The target was the uncharacterized protein AF_1993 from Archaeoglobus fulgidus, represented by this sequence: NYYYEANYDKELVAYDEGVFNDRVHFTSELLGPGTYRIIAGGTGIVEDIEIIDRSGNVVAKHEDTTNLLYGSSNSFVVRVNYAPPNPGEEYEATIEIYRYVEK

The starting design was a minibinder of 93 residues: SKVRITIKIEADSPEEAKKLLEEILKFALELARKLGYTVRYRIKIEDGTIEIEIFVEAEDPEVAREFAKKIEQLAREIADQMGVKVEITIEVE

Co-folded model of the target and the binder:
């Protein structure tokens, strides 16, 4: 959303990419409290974006978006699960995570 | 116990919707900090409409419900003051 982003600065806090032919996931480092934009991309299928708490429990699972605006008052880990678009097909997977800070 | 508070904000301008969102989130985060609770949230932004889902986990389900009710009361009060329409749903798991 352009309006929201015009009022906050963004800081890239995680980025990864790769080429795969099987199911894979990307897992972030532990992120501190705050509001984040999580963008999962590439040419494969993004199955879900999972939020994992400090104890390792999955506390949220988002299957309805690849561009998630999410936050927490505590630390958490992001895990994104990818699958090939067709069995055995080579695909690109990317993840970008930004933290929003007040201007 | 887990409580989910869903607040759909329908305003005439995106600025009004965002202002209400920020007031609600500020209050929820401050209340959670004072009580020692973790609050998680997801924000969906469309033209003229903002939806926030707030997730609270507390050991005592009565405390979780009271937390949710305080957020609801604040959201409705500010929405009335601003002349902004809100729809609020509280779910307990």
């Amino acid at each position: 959303n352009y309006y929201y982003e015009a009022n906050y600065d963004k800081e890239l806090v995680a980025y990864d990419e790769g080429v795969f032919n099987d199911r894979v996931h990307f897992t972030s480092e532990l992120l501190g409290p705050g509001t984040y934009r999580i963008i999962a991309g590439g040419t494969g299928i993004v199955e879900d974006i999972e939020i994992i708490d400090r104890s390792g429990n999955v506390v949220a699972k988002h299957e309805d978006t690849t561009n998630l605006l999410y936050g927490s008052s505590n630390s958490f880990v992001v895990r994104v699960n990818y699958a090939p678009p067709n069995p055995g097909e080579e695909y690109e997977a990317t993840i970008e995570i930004y933290r929003y800070v007040e201007k | 116990s887990k409580v989910r508070i869903t607040i759909k904000i329908e305003a005439d301008s995106p600025e009004e919707a965002k202002k209400l969102l920020e007031e609600i989130l500020k209050f929820a985060l401050e209340l959670a900090r004072k009580l020692g609770y973790t609050v998680r949230y997801r924000i969906k932004i469309e033209d003229g409409t903002i939806e926030i889902e707030i997730f609270v986990e507390a050991e005592d389900p009565e405390v979780a419900r009271e937390f949710a009710k305080k957020i609801e009361q604040l959201a409705r009060e500010i929405a009335d003051q601003m002349g902004v329409k809100v729809e609020i749903t509280i779910e307990v798991e």

The site had two parts. One was an exposed strand edge, where the binder's second strand paired its backbone with target Leu69, Gly71 and Ser73. The other was an aromatic patch near the target's N-terminus, where Tyr3, Tyr4, Asn7 and Tyr8 faced the binder's first helix. All structures described here were computed models of the complex, and all binding outcomes were predictions drawn from them rather than measurements.

Incorporating E15L+Y37I was predicted to boost affinity slightly over the starting design. In the binder's first helix, Leu15 lay against target Tyr3 as Glu15 had, while Ile37, in a loop, only grazed target Ser73, like the tyrosine before it. Leucine may have been a good partner for the aromatic ring, but the unchanged contacts did not reveal which replacement helped. This mutant became the best design so far.

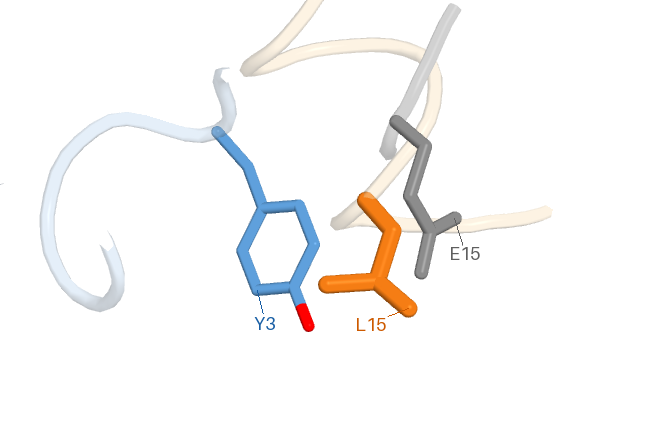
The E15L replacement is shown beside target Tyr3, with the old side chain in gray, the new one in orange and the target residue in blue. In every panel, a dashed line is a polar contact in that particular model; the description keeps to bonds found in a majority of the models.

The binder with L15E+L25F was expected to bind far less avidly than the best design so far. The restored Glu15 made no lasting contact with target Tyr3. Further along the first helix, Phe25 brushed target Tyr4, where Leu25 had made no stable contact. Binder Leu21 and Ile43 gained packing against target Tyr3 and Tyr4, respectively, but binder Lys18 lost Tyr4 and binder Leu29 lost target Ser73. The bulky ring may have shifted the seating of the helix, although its effect was not isolated. Neither replacement was kept.

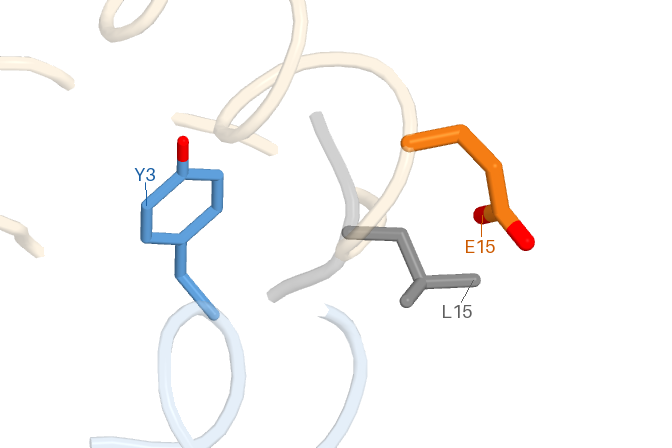
The L15E replacement is shown with target Tyr3.

For the mutant L15E+F55M, computed affinity roughly matched that of the best design so far. Position 15 exchanged its packing against target Tyr3 for a hydrogen bond to target Tyr2. In the third strand, Met55 just reached target Tyr70, whereas Phe55 had had no regular partner on the target. Binder Pro14 met Tyr2, and binder Lys18 formed hydrogen bonds to target Asn7 and the Tyr3 backbone. These gains may have been offset as binder Lys18 and Leu29 again parted from target Tyr4 and Ser73. The mutant was set aside.

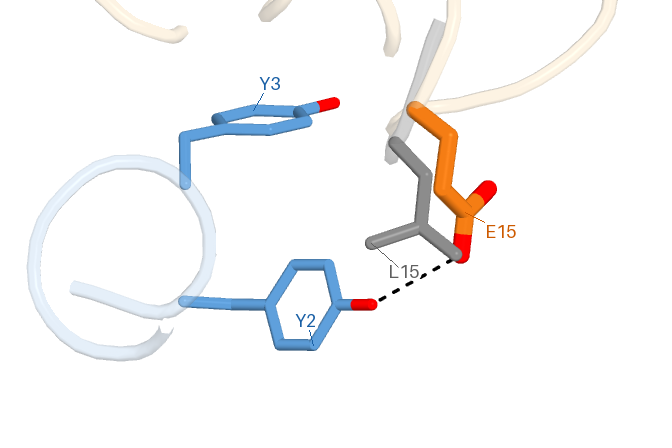
The L15E replacement is shown with target Tyr2 and Tyr3.

With L15E+F55W introduced, predicted affinity held about steady. Glu15 only skimmed target Tyr3 and Asn7, and Trp55, despite its size, made only a glancing contact with target His62. Binder Glu22 gained packing against target Tyr8, and binder Val39 added a backbone hydrogen bond to target Ser72, but the best design so far was unchanged. Since Glu15 had now been tolerated twice, Phe25 seemed the likelier cause of the earlier large loss.

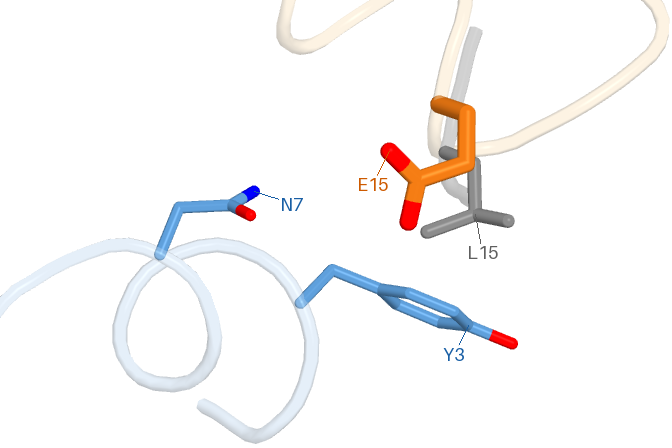
The L15E replacement is shown with target Tyr3 and Asn7.

Incorporating L15E+R40M was predicted to leave affinity essentially unaltered. In the pairing strand, Met40 rested on target Val59 and Tyr70 just as Arg40 had, which suggested that this surface used the side chain's aliphatic length more than its charge. Glu15 lost the leucine's contact with target Tyr3, binder Lys18 left target Tyr4, and binder Pro14 met target Tyr2. Target Lys103 formed a salt bridge with binder Glu22 but also came near the like charge of Lys18. This mutant was not carried forward.

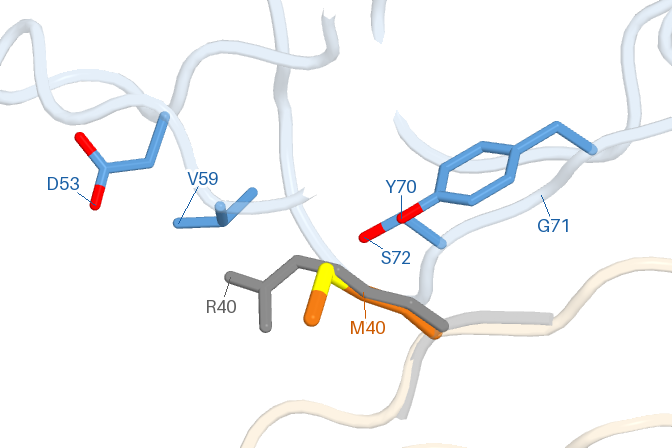
The R40M replacement is shown with target Asp53, Val59, Tyr70, Gly71 and Ser72.

The binder with R4E+L15E was expected to bind slightly more avidly than the best design so far. Position 4, in the binder's first strand, had no persistent target contact as either arginine or glutamate, and Glu15 gave up the packing against target Tyr3. The one gain was between binder Ile43 and target Tyr4. The added negative charge may have acted indirectly, but the contacts at the replaced positions did not explain the result. This became the best design so far, differing from the start only by R4E+Y37I.

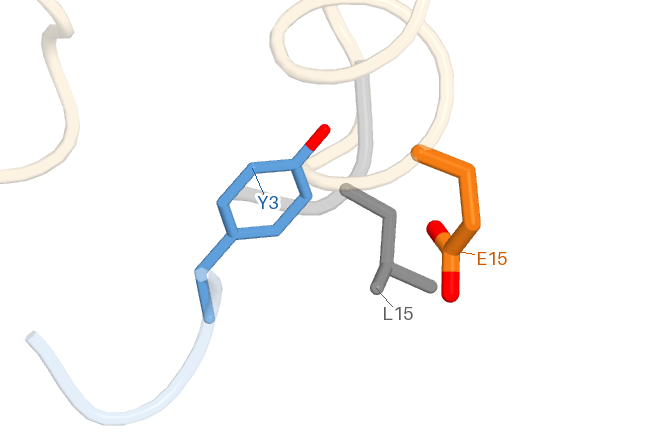
The L15E replacement is shown alongside target Tyr3.

For the mutant E4R+L25M, modelled affinity decreased relative to the best design so far. Neither position engaged the target consistently, before or after. Binder Arg42 traded packing against target His62 for a hydrogen bond to it, and binder Val39 gained a backbone hydrogen bond to target Ser72, which offered no clear reason for the loss. Both replacements of Leu25 had now accompanied a decline, hinting that leucine helped position the helix, though the return of Arg4 may have contributed here. The mutant was dropped.

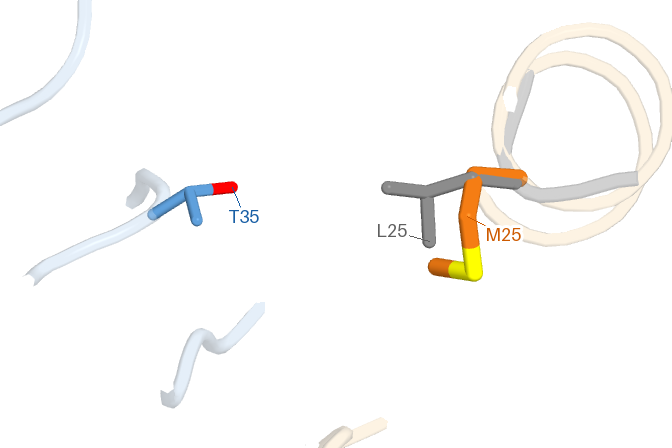
The L25M replacement is shown with target Thr35.

With E4R+E22R introduced, predicted affinity fell. Glu22, in the first helix, had formed a hydrogen bond with target Tyr8, whereas Arg22 merely brushed target Tyr3. Binder Pro14 and Leu21 also lost their packing against target Tyr3 and Tyr4. A carboxylate readily accepts a hydrogen bond from a tyrosine hydroxyl, and the arginine side chain cannot. This was a plausible cause, although Arg4, still without a target partner, had changed too. Both glutamates were retained.

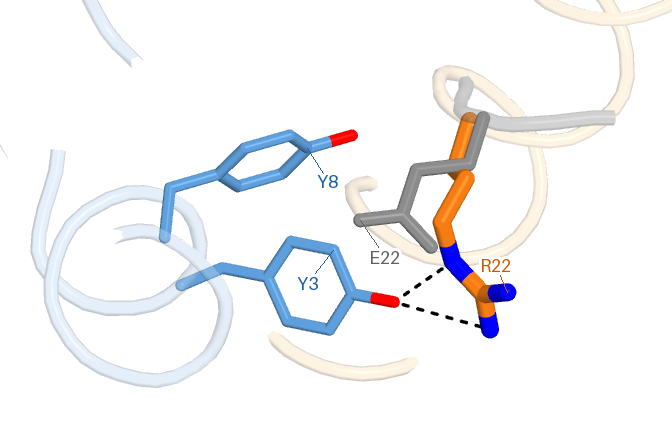
The E22R replacement is shown with target Tyr3 and Tyr8.

Incorporating K18F+T38I+V39I was predicted to boost affinity. In the best design so far, Lys18 of the first helix had packed only against target Asn7, but Phe18 reached Tyr3, Tyr4, Asn7 and Tyr8. In the pairing strand, Ile38 settled against target Asn74, replacing the threonine's faint contacts with Ser72, Ser73 and Asn74. Ile39 kept the valine's backbone hydrogen bonds to target Ser73 and added one to Ser72, while binder Leu21 lost contact with target Tyr4.

An uncharged ring probably suited the tyrosine cluster better than a flexible, charged lysine, and the isoleucines added nonpolar surface while keeping the beta branching that favors strands. The credit could not be divided among the three replacements, and all were carried forward in the new best design so far.

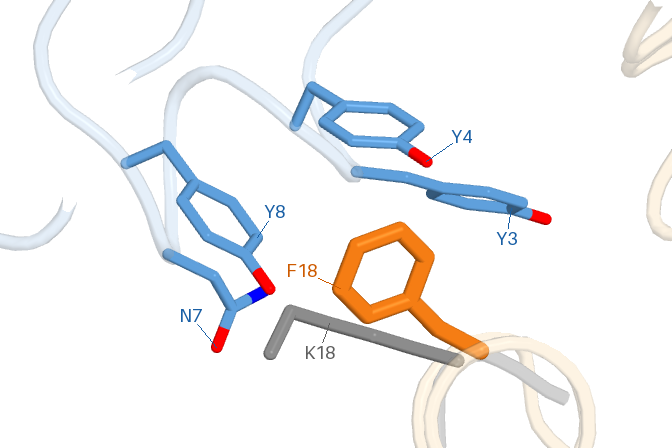
The K18F replacement is shown with target Tyr3, Tyr4, Asn7 and Tyr8.

The binder with K26R was expected to bind about as avidly as the best design so far. The replacement preserved a positive charge in the first helix, at a position where neither side chain held on to the target. Binder Glu22 and Ile50 lost packing against target Tyr8 and Tyr3, respectively, at no evident cost. Lys26 stayed.

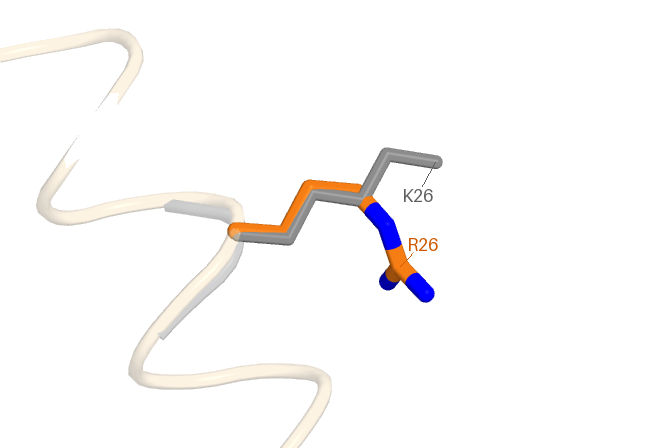
The K26R replacement is shown with no target residue near enough to be drawn.

For the mutant K26R+I50F, computed affinity was about level with that of the best design so far. Arg26 again found no target partner. In the third strand, Phe50 lay against target Tyr3 as Ile50 had, so either hydrophobic side chain appeared to serve there. Neither replacement was adopted.

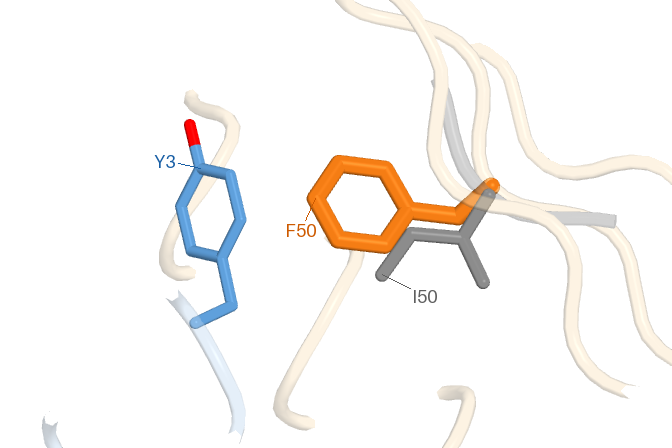
The I50F replacement is shown with target Tyr3.

With R40M+Y41Q+R42T introduced, predicted affinity fell sharply. The mutant could not be placed reliably on the target, so only the former contacts could be interpreted. At the center of the pairing strand, Tyr41 had packed against target Thr35, Gly71 and Ser72, hydrogen-bonded to Thr35 and the Gly34 backbone, and paired its own backbone with Gly71. Binder Arg40 had covered target Val59 and Tyr70, while Arg42 had lain against target His62 and Leu68 and formed a salt bridge with Asp64.

Glutamine lacks the tyrosine's broad ring, and threonine has neither the reach nor the charge of arginine. Because Met40 had been tolerated earlier, the damage probably arose at position 41, position 42 or both. The mutant was discarded.

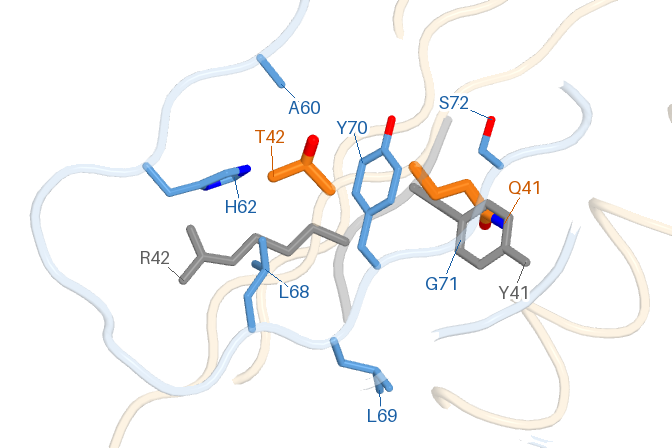
The Y41Q+R42T replacements are shown with target Ala60, His62 and the stretch from Leu68 to Ser72.

Incorporating E4R+I50F+R65E was predicted to make little difference to affinity. Phe50 again took over the isoleucine's contact with target Tyr3, and binder Phe18 lost its packing against target Tyr8. Neither position 4 nor position 65, in the second helix, had a lasting target contact before or after. Their opposite charge reversals left the net charge unchanged and may have compensated for each other. The best design so far remained in place.

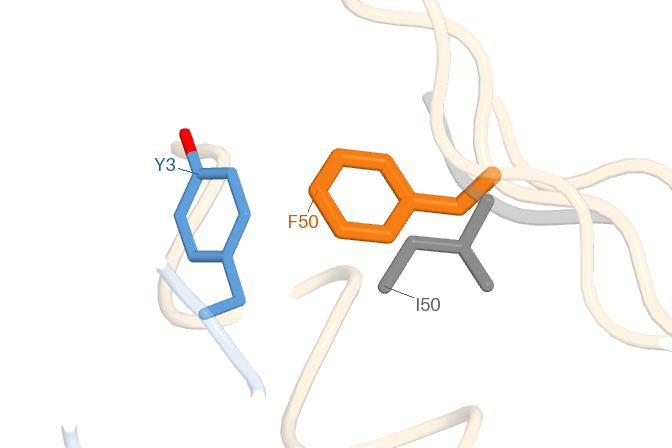
The I50F replacement is shown beside target Tyr3.

The binder with E4R+F18L+I39V was expected to bind less avidly than the best design so far. Leu18 kept the phenylalanine's contacts with target Tyr3, Tyr4 and Asn7 but missed Tyr8. Val39 held target Ser73 but lost the backbone hydrogen bond to Ser72, and position 4 still had no target partner. Binder Glu22, Ile43 and Ile45 lost packing against target Tyr8, Tyr4 and Tyr3, respectively. New packing of binder Glu15 against Tyr3 and a salt bridge from binder Lys44 to target Asp64 apparently did not compensate. The smaller side chains may have loosened the fit, though no single replacement could be blamed, and none was kept.

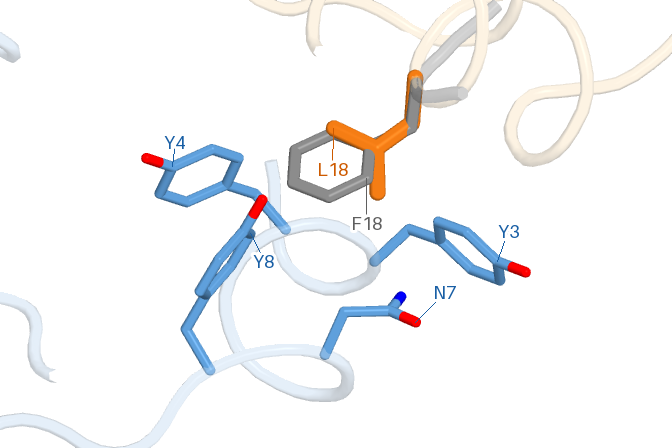
The F18L replacement is shown with target Tyr3, Tyr4, Asn7 and Tyr8.

The best design overall carried R4E+K18F+Y37I+T38I+V39I. It had a confidently modelled interface and was predicted to bind far better than the starting design. Its sequence was: SKVEITIKIEADSPEEAFKLLEEILKFALELARKLGIIIRYRIKIEDGTIEIEIFVEAEDPEVAREFAKKIEQLAREIADQMGVKVEITIEVE

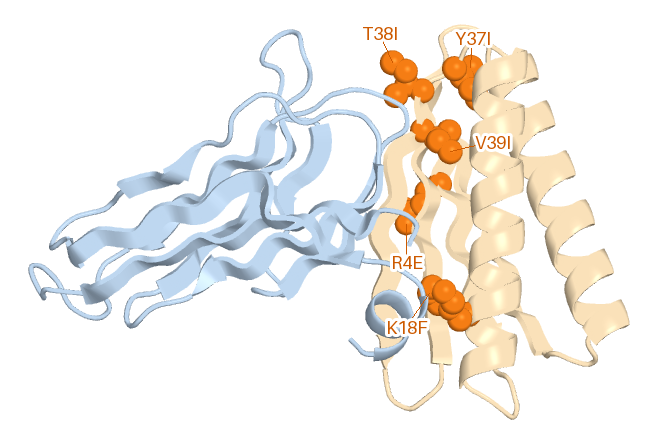
The whole final complex is shown with the target in pale blue, the binder in pale orange and the side chains that differ from the start as orange spheres.

Against this target, the predictions favored a binder strand that paired through positions 39, 41 and 43 with target Ser73, Gly71 and Leu69. Along it they favored a tyrosine at 41 to pack and hydrogen-bond at target Thr35, together with an arginine at 42 to reach target Asp64. Position 40 accepted either arginine or methionine as a long side chain over target Val59 and Tyr70. At the target's tyrosine cluster they favored an aromatic residue at binder position 18, introduced together with isoleucines at 38 and 39, and a hydrogen-bond acceptor at 22 for target Tyr8. Binder Pro14, Ile43, Ile45 and Ile50 supplied the surrounding nonpolar packing.

Replacements at binder positions 15, 26, 50 and 55 offered little, and the preference for glutamate at 4 was slight and uncertain. The changes to avoid, each seen only in combination with others, were removing the Tyr41 and Arg42 pair, reversing the charge at 22, shrinking the side chains at 18 and 39, and replacing Leu25 with phenylalanine or methionine, even though that leucine made no lasting contact with the target.